# Fitting a minibinder to 3-keto-5-aminohexanoate cleavage protein

This site on 3-keto-5-aminohexanoate cleavage protein poses a mixed chemical problem: a binder must cover a largely nonpolar helical surface while accommodating the exposed backbone and basic side chains around it. All structures and changes in binding described here come from computation, not experiment.

Target sequence: MADLAQKVIVTVAPTGSIPTRQDNPQLPITPEEIADETARAYEAGAALVHLHARDPKTGAPTVDPEVYGAYLEKIRARCPIVTQITTGGGAVTLGLGPEERLAAVERFHPESASLNAGSMNFGRRLFPNPPEIMEAFADRFREWGVLPEFEVYDLGMVQNVKHWLIGPGKVKPPFRFSLVMGVMGGIPPLAKHLCVLVDELPAESVWQVIGIGRHQLPLGAVAVGMGGGLRVGFEDNVYLKKGVLAKSNAELVEQAVKIVRAVGKEPATPDEARQILGIKKG

Starting binder: GGLTEEQAADKAEFLVYMLYALDMAFKKYGLDDDQMEELIEVFVDLGDDYLLGDAPDDEENRRLRAELREELRQAGREFHAELKAEAAANS

Predicted starting complex, target first:
Amino acid sequence: MADLAQKVIVTVAPTGSIPTRQDNPQLPITPEEIADETARAYEAGAALVHLHARDPKTGAPTVDPEVYGAYLEKIRARCPIVTQITTGGGAVTLGLGPEERLAAVERFHPESASLNAGSMNFGRRLFPNPPEIMEAFADRFREWGVLPEFEVYDLGMVQNVKHWLIGPGKVKPPFRFSLVMGVMGGIPPLAKHLCVLVDELPAESVWQVIGIGRHQLPLGAVAVGMGGGLRVGFEDNVYLKKGVLAKSNAELVEQAVKIVRAVGKEPATPDEARQILGIKKG
Amino acid sequence: GGLTEEQAADKAEFLVYMLYALDMAFKKYGLDDDQMEELIEVFVDLGDDYLLGDAPDDEENRRLRAELREELRQAGREFHAELKAEAAANS
């Protein structure tokens, strides 16, 4: 049996909803581009892909299940990466409500989907995630066999998950957390704040940091040193280093793997990630 | 010649990143001296990338890179020595 304690889940988020090809011309948009980038990231060591959908013609954010379906089909044809669909897409950029945000997850029952753990100002816009939405999404994910990944943007959102979801038994361990740091309106990307977030996580949590912008790799290295994982990719950062655009999502994954190996660990395979996260193969 | 005020502030933040990571990795993973040295070098590379990145390849910037990299390396090594001393005193 592989020693899973020696494995770190590296997540790639290849496109998001906010960056554009003006920010980085290598931003993948079409189903073929997303699948190619995901396969290269998988070969570089990513075990999980976090997906937003984009209109294939314009690159604009969308929640259209047909686009997600094309992404999933083409990714599965190329690699066994764990697939995750966002439920935050369209809320900020398009003002969409919970039904539209959930539509692709309802249709495809992906292995995992994000669950945003509270309302916040996301920059200058409201990102609404009141307890009623959190509870409804958790109930639906449980019904559909979808692993929630709680996206936490500030300390109180860890408390939201504990109070509204864990305490009432709406979710079961292992508890998967993404600690998003550096969005204006959320927790600043400071090492001391990461320590506080991690200290507040419930027992049996599997967590990763999402460092925004120039903080992606340095804060990711802090997280790996602390026993967590990291998410990299163009959704959160389009630069390899100050002044230098990354040429691909795989290039950022390569740096993440270098960090993981520096602490004597290895990147998890998709199957190892499934075991760590309690995802049934299927 | 030297780091700008903004670069100096960014360096201070980056040093905090490095020292937190070294502290936690030492305590959690029990890394040996060679592994700690490798982790320090990862942070030296990340610090160079974070602070100087694509700065032009001229004599001044080559000097700044060399000075920055050595400063980060020495800070990491001194902290590692402190961690080892603390562990020995507490054992």
């Amino acid at each position: 049996m592989a020693d899973l304690a020696q494995k770190v889940i590296v997540t790639v988020a290849p496109t998001g909803s906010i960056p554009t090809r003006q920010d980085n011309p290598q931003l993948p948009i079409t189903p073929e581009e997303i699948a190619d980038e995901t396969a290269r990231a998988y070969e570089a060591g990513a075990a999980l892909v976090h997906l937003h959908a984009r209109d294939p013609k314009t690159g604009a954010p969308t929640v259209d299940p047909e686009v997600y379906g094309a992404y999933l089909e083409k990714i599965r044809a190329r690699c066994p990466i764990v697939t995750q669909i966002t439920t935050g897409g369209g809320a900020v950029t398009l003002g969409l409500g919970p039904e539209e945000r959930l539509a692709a997850v309802e249709r495809f029952h992906p292995e995992s989907a994000s669950l945003n753990a509270g309302s916040m100002n996301f920059g200058r816009r409201l990102f609404p995630n009141p307890p009623e939405i959190m509870e409804a999404f958790a109930d639906r994910f449980r019904e559909w066999g979808v692993l929630p990944e709680f996206e936490v943007y500030d300390l109180g959102m860890v408390q939201n998950v504990k109070h509204w979801l864990i305490g009432p038994g709406k979710v079961k361990p292992p508890f998967r957390f993404s600690l998003v740091m550096g969005v204006m309106g959320g927790i600043p990307p400071l090492a001391k704040h990461l320590c506080v977030l991690v200290d507040e996580l419930p027992a049996e949590s599997v967590w990763q940091v999402i460092g925004i912008g120039r903080h992606q790799l340095p804060l990711g290295a802090v997280a790996v040193g602390m026993g967590g994982g990291l998410r990299v990719g163009f959704e959160d950062n389009v630069y390899l280093k100050k002044g230098v655009l990354a040429k691909s999502n795989a290039e950022l994954v390569e740096q993440a793997v270098k960090i993981v190996r520096a602490v004597g660990k290895e990147p998890a395979t998709p199957d190892e990630a499934r075991q760590i996260l309690g995802i049934k193969k299927g | 010649g030297g780091l700008t005020e903004e670069q100096a502030a960014d360096k201070a933040e980056f040093l905090v990143y490095m020292l937190y990571a070294l502290d936690m990795a030492f305590k959690k993973y029990g890394l040996d001296d060679d592994q700690m040295e490798e982790l320090i070098e990862v942070f030296v590379d990340l610090g160079d990338d974070y602070l100087l990145g694509d700065a032009p390849d001229d004599e001044e910037n080559r000097r700044l890179r060399a000075e920055l990299r050595e400063e980060l390396r020495q800070a990491g090594r001194e902290f590692h020595a402190e961690l080892k001393a603390e562990a020995a005193a507490n054992s």

The binder has 91 residues, so all higher residue numbers belong to the target. Its first helix lies across target P218, V222 and M226, and its second runs from target V263 toward the loop bearing K241 and K242. Each mutant is made from the running best, initially the starting design.

## The second helix and the lysine loop

The first mutant combines E to I at position 38, G to D at position 53 and D to G at position 54. E38 grazes target A262, G53 grazes K241 and K242, and D54 forms a backbone hydrogen bond with K242 while resting on G243. The predicted effect is strongly negative. No reliable pose emerges, and the blame cannot be divided among the edits.

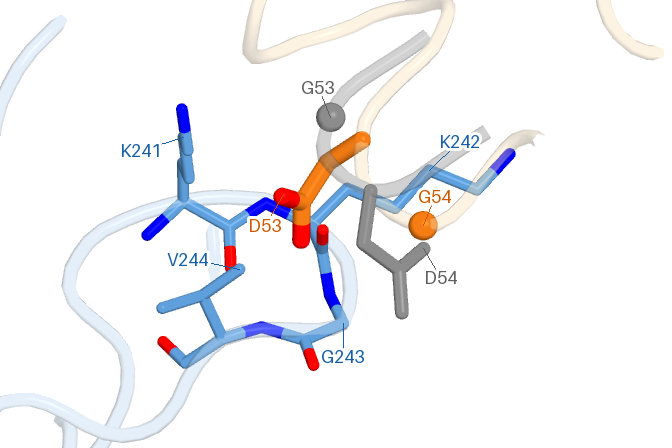
G to D at position 53 and D to G at position 54, overlaid on the earlier pose near target K241 to V244, with old side chains gray, new ones orange and target residues blue. Each close-up shows one of several predicted models, with close polar atoms joined by dashes; the discussion ignores those that don't recur across predictions.

Next comes D to E at position 49, where the aspartate lies against target K241 and bonds backbone to backbone with K242. This has a strongly negative predicted effect, leaving the binder's placement uncertain. Charge is conserved, so side-chain length may matter.

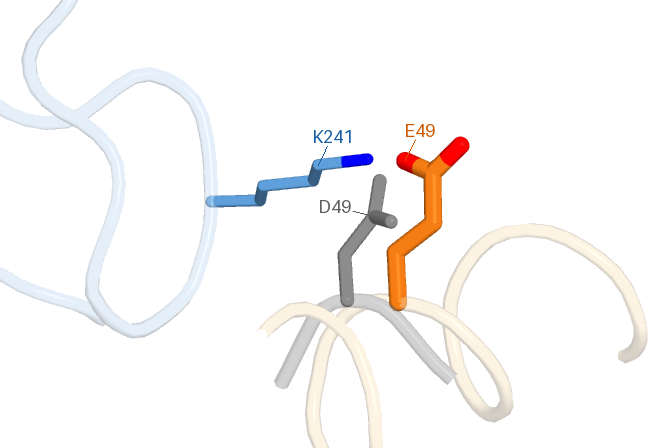
D to E at position 49, beside target K241.

Another mutant joins D to T at position 10, Q to L at position 35 and G to K at position 53. D10 forms a salt bridge with target R214, Q35 brushes A262 and G264, and G53 skirts the lysines. The predicted effect is strongly negative, with no dependable pose. Removing an acid and adding a base near basic residues may be unfavorable, though neither edit is isolated.

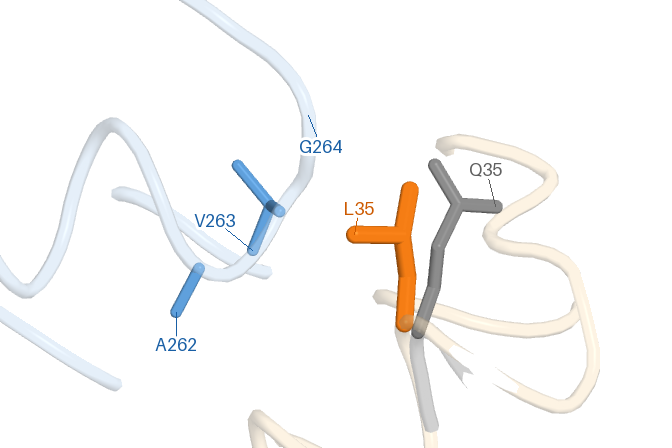
Q to L at position 35, overlaid on the earlier pose near target A262, V263 and G264.

D to Y at position 49 puts an aromatic ring where aspartate meets target K241 and K242. The prediction is strongly negative, and the binder cannot be placed with confidence. Like glutamate, tyrosine may be too large here.

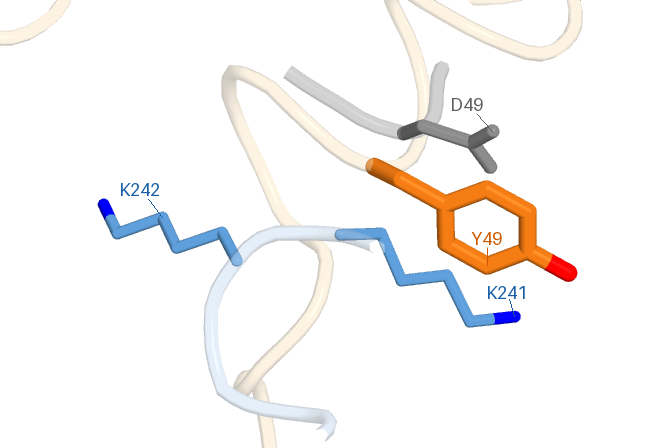
D to Y at position 49, beside target K241 and K242.

## Along the two helices

In the first helix, M to L at position 24 alters a residue resting on target M226. The predicted effect is negative. Leucine still touches M226, so the contacts offer no clear explanation, although its branched shape may fit less well.

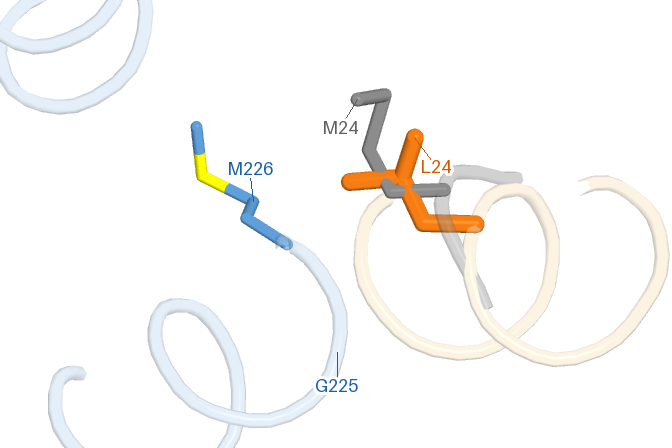
M to L at position 24, near target G225 and M226.

In the second helix, L to V at position 51 changes a residue whose backbone hydrogen-bonds to target K242. The predicted effect is strongly positive, and this mutant becomes the running best. Valine itself hardly reaches K242, but binder E6 and D10 gain salt bridges to that lysine. L39 also gains contact with A262, while Y17 loses A191. The benefit is probably indirect, arising from better charge pairing nearby.

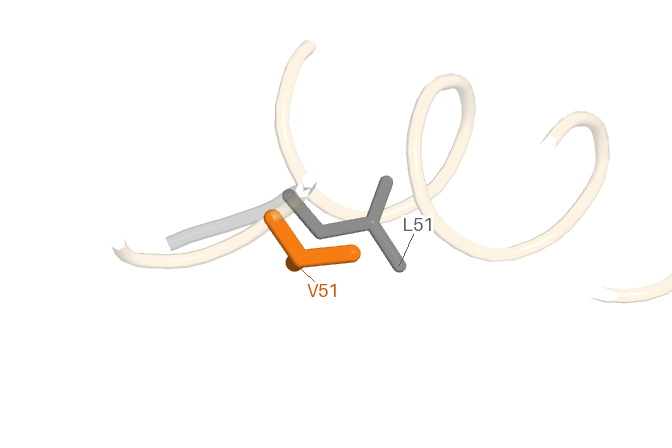
L to V at position 51, with no target residue close enough to be drawn.

With V51 in place, K to V at position 28 shortens a first-helix residue that lightly touches target G225, M226 and G227. A strongly negative effect is predicted. Valine makes no persistent target contact, and binder D54 loses G243, but these small changes do not readily explain so large a penalty.

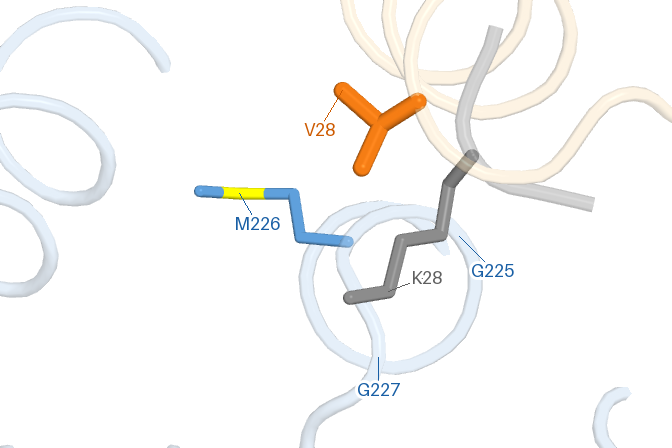
K to V at position 28, near target G225, M226 and G227.

The next mutant carries Q to Y at position 7, L to I at position 46 and D to S at position 54. Q7 grazes target K242, L46 sits against L217 and I259, and D54 meets K242 and G243. Together they have a strongly negative predicted effect. Y7 finds no lasting partner, I46 trades L217 for P218, and S54 keeps the old contacts while adding a hydrogen bond to the K242 backbone. Altered packing may outweigh that bond, but the edits cannot be separated.

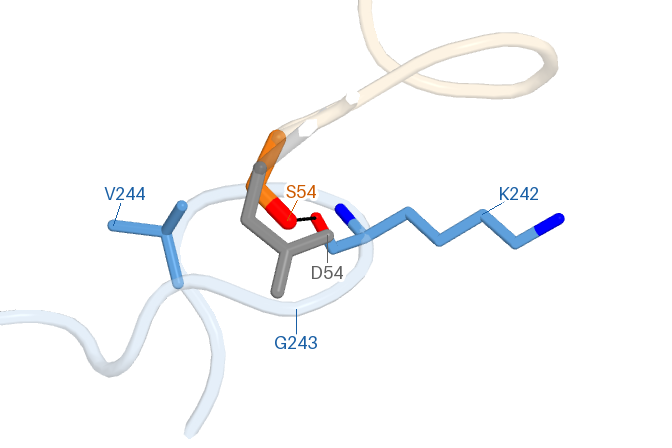
D to S at position 54, beside target K242, G243 and V244.

Y to G at position 20 removes a first-helix ring that covers target A191, K192 and C195. The predicted effect is strongly negative. Glycine only skims A191, and binder F14, Y17 and M24 lose contact with P218, V222 and M226, respectively. M24 and K28 now reach C195, and K28 forms a salt bridge with D199. The ring probably helps seat the whole helix, which glycine may also destabilize.

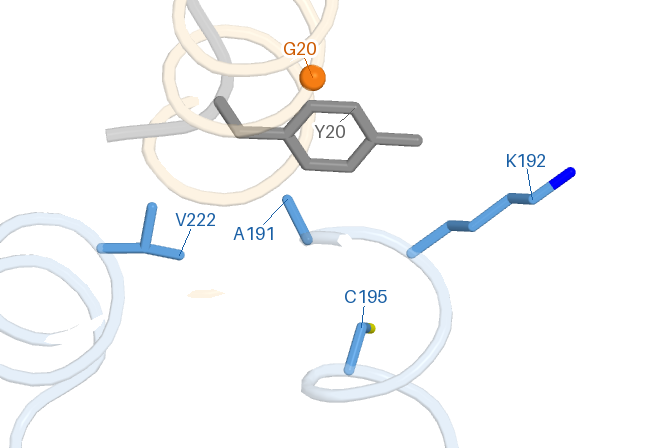
Y to G at position 20, facing target A191, K192, C195 and V222.

## Exposed backbone near target G225 and K242

Y to F at position 29 comes with Q to Y at position 35 and D to Y at position 49. Y29 hydrogen-bonds to the backbone of target V224 and G227 and lies against G225, V263 and K265. Q35 brushes A262, and D49 meets the lysine loop. The prediction is strongly negative. F29 touches G225 through G227 without hydrogen bonds, Y35 reaches V263 and G264, and Y49 keeps the loop contacts, while binder L46 loses I259. The missing hydroxyl may contribute, but Y49 is already unfavorable alone in the starting design.

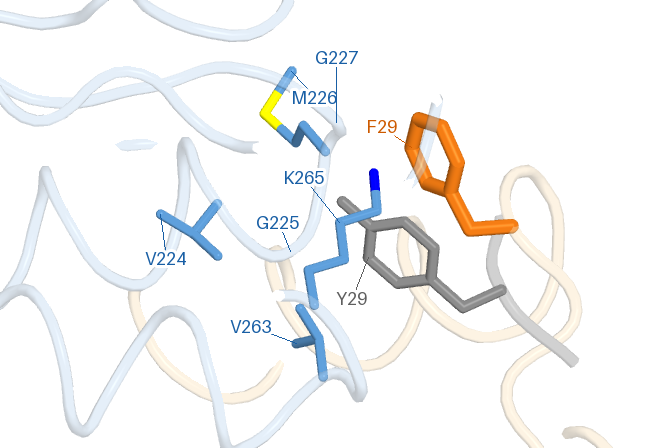
Y to F at position 29, among target V224 to G227, V263 and K265.

Y to H at position 29 offers the same target backbone a smaller polar ring. Here the predicted effect is positive, and H29 joins V51 in the running best. Histidine bonds to the backbone of V224 and G225 and preserves the packing against G225, V263 and K265. Elsewhere, the V51 backbone gains a bond to K242, and the Y50 backbone loses one to R214. Histidine's shorter reach may suit this end of the target helix.

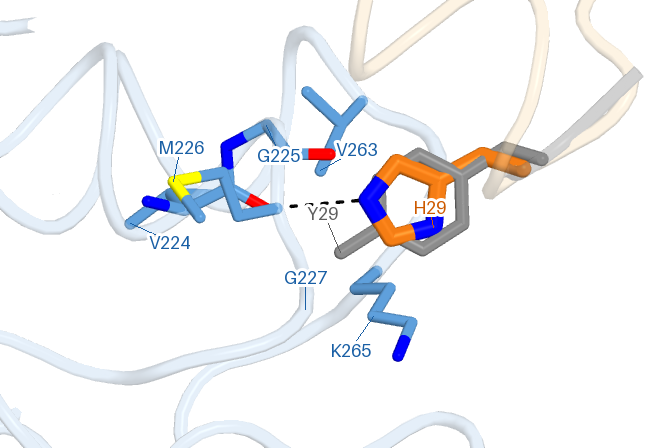
Y to H at position 29, among target V224 to G227, V263 and K265.

D to Q at position 49 places a longer, neutral side chain where aspartate meets target K241 and K242. The effect is predicted to be negative. Glutamine retains those contacts, but V51 loses its bond to K242. Taken with glutamate and tyrosine, this suggests a preference for a short acid.

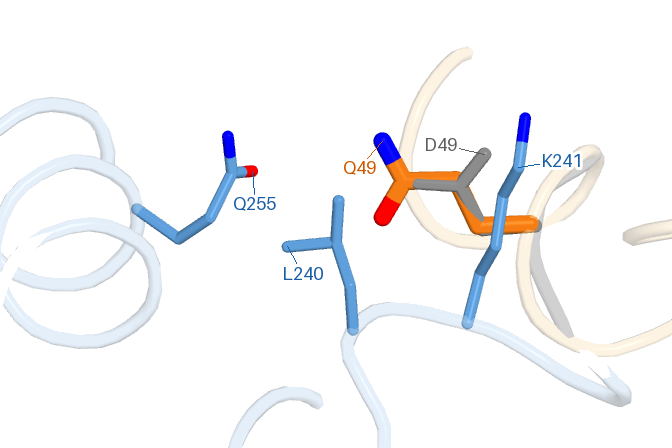
D to Q at position 49, near target L240, K241 and Q255.

K to V at position 28 is now made beside H29, where the lysine rests on target M226 and G227. The predicted effect is roughly neutral, and the edit is not kept. Valine holds on to M226 alone. The contrast with its earlier penalty suggests that the surrounding sequence matters.

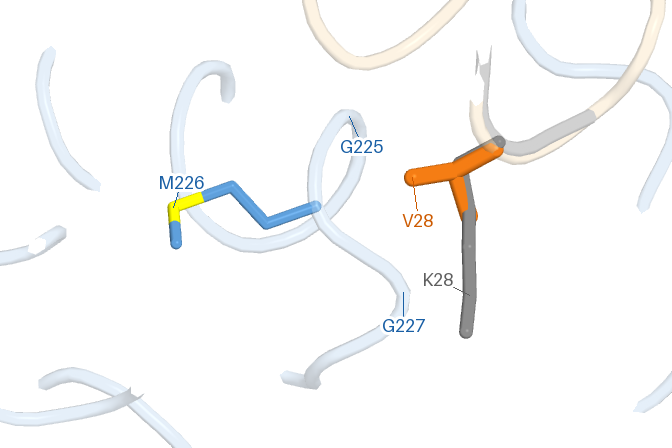
K to V at position 28, beside target G225, M226 and G227.

Another mutant combines H to L at position 29, L to M at position 39 and G to Q at position 53. H29 bonds to target V224 and G225, L39 covers A262 and V263, and G53 grazes the lysines. The predicted effect is strongly negative, and no trustworthy pose results. Leucine cannot replace histidine's side-chain hydrogen bonds, a plausible cause, although the other edits may share responsibility.

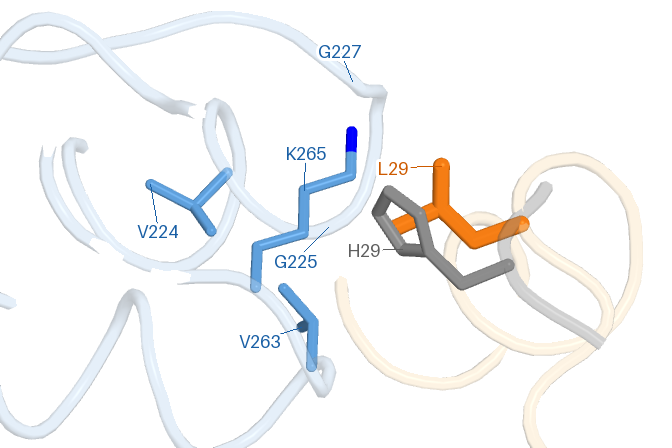
H to L at position 29, near target V224, G225, G227, V263 and K265.

## The loop edge and the nonpolar center

D to G at position 54, now alone, strips the side chain from the loop residue that meets target K242 and G243. The prediction is essentially unchanged, and the running best stays. The residue's backbone bond to K242 survives, although the G243 contact and V51's bond disappear. The aspartate side chain thus seems dispensable.

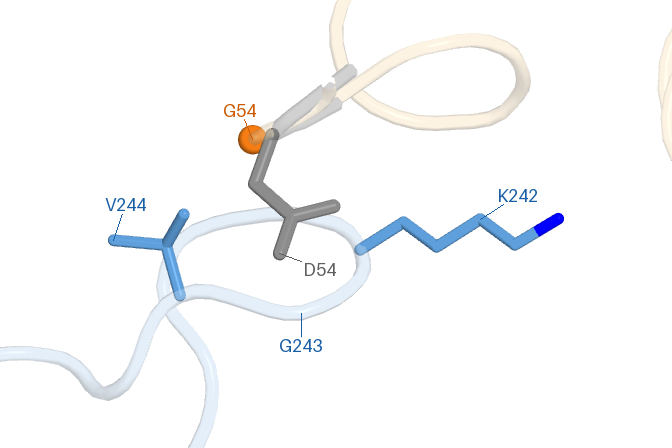
D to G at position 54, beside target K242, G243 and V244.

K to V at position 28 and D to G at position 54 then accompany F to M at position 43. K28 touches target M226 and G227, D54 meets K242 and G243, and F43, in the second helix, rests on A221. The predicted effect is positive, and all three edits enter the running best. V28 keeps M226, M43 keeps A221 and G54 keeps its backbone bond, though V51 loses its own. Binder A21 gains A221, and V42 gains I259. Flexible methionine may let the helices settle closer. The other two edits are neutral individually, but M43 is never tested alone, so the benefit may need the combination.

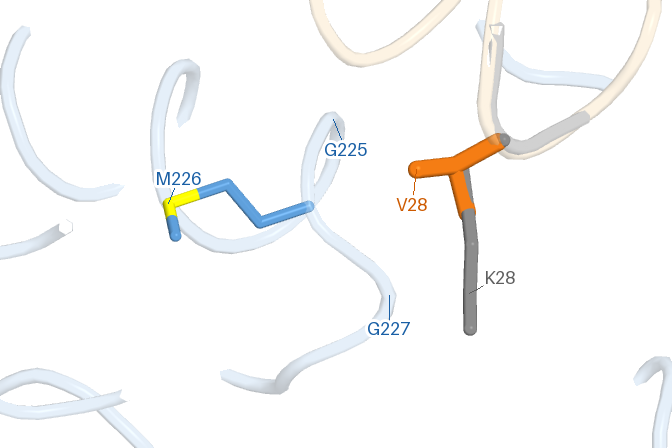
K to V at position 28, next to target G225, M226 and G227.

M to F at position 24 enlarges a residue lying against target G225 and M226. The predicted effect is about neutral, so methionine stays. Phenylalanine keeps both contacts and adds C195, showing that wider contact need not improve a design.

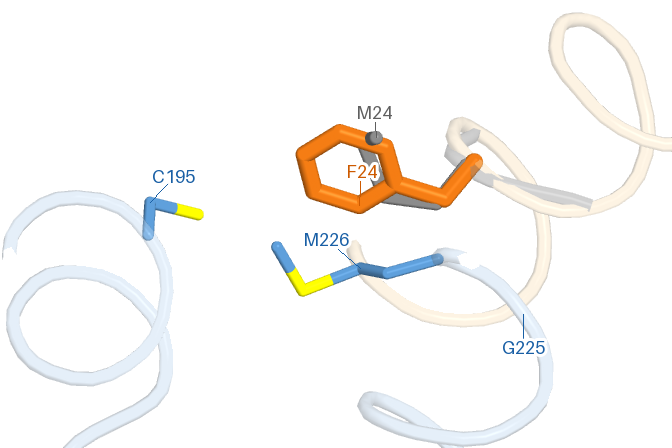
M to F at position 24, near target C195, G225 and M226.

## The whole interface

The best design overall carries V28, H29, M43, V51 and G54. Relative to the start, their combined predicted effect is strongly positive, and the interface is modelled with confidence.

Final binder: GGLTEEQAADKAEFLVYMLYALDMAFKVHGLDDDQMEELIEVMVDLGDDYVLGGAPDDEENRRLRAELREELRQAGREFHAELKAEAAANS

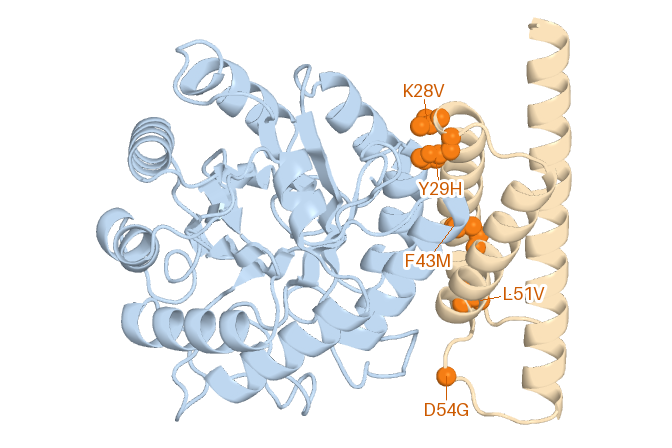
The final complex, with the target pale blue, the binder pale orange and side chains that differ from the start as orange spheres.

The predictions favor a first helix that lays aromatic F14, Y17 and Y20 across the target's nonpolar surface, although only Y20 is tested directly. Nonpolar residues at binder positions 39, 42, 43 and 46 extend that cover, and position 24 accepts methionine or phenylalanine better than leucine. Position 29 does best with a ring that can hydrogen-bond to target backbone, with histidine ahead of tyrosine.

At the basic edge, the favored design pairs binder E6, D10 and E13 with target R214 or K242, keeps aspartate at position 49 and uses valine at position 51. Position 54 appears to work through its backbone, and tolerance for valine at position 28 depends on context. The predictions argue against glycine at position 20, larger residues at position 49 and, less certainly, side chains unable to hydrogen-bond at position 29.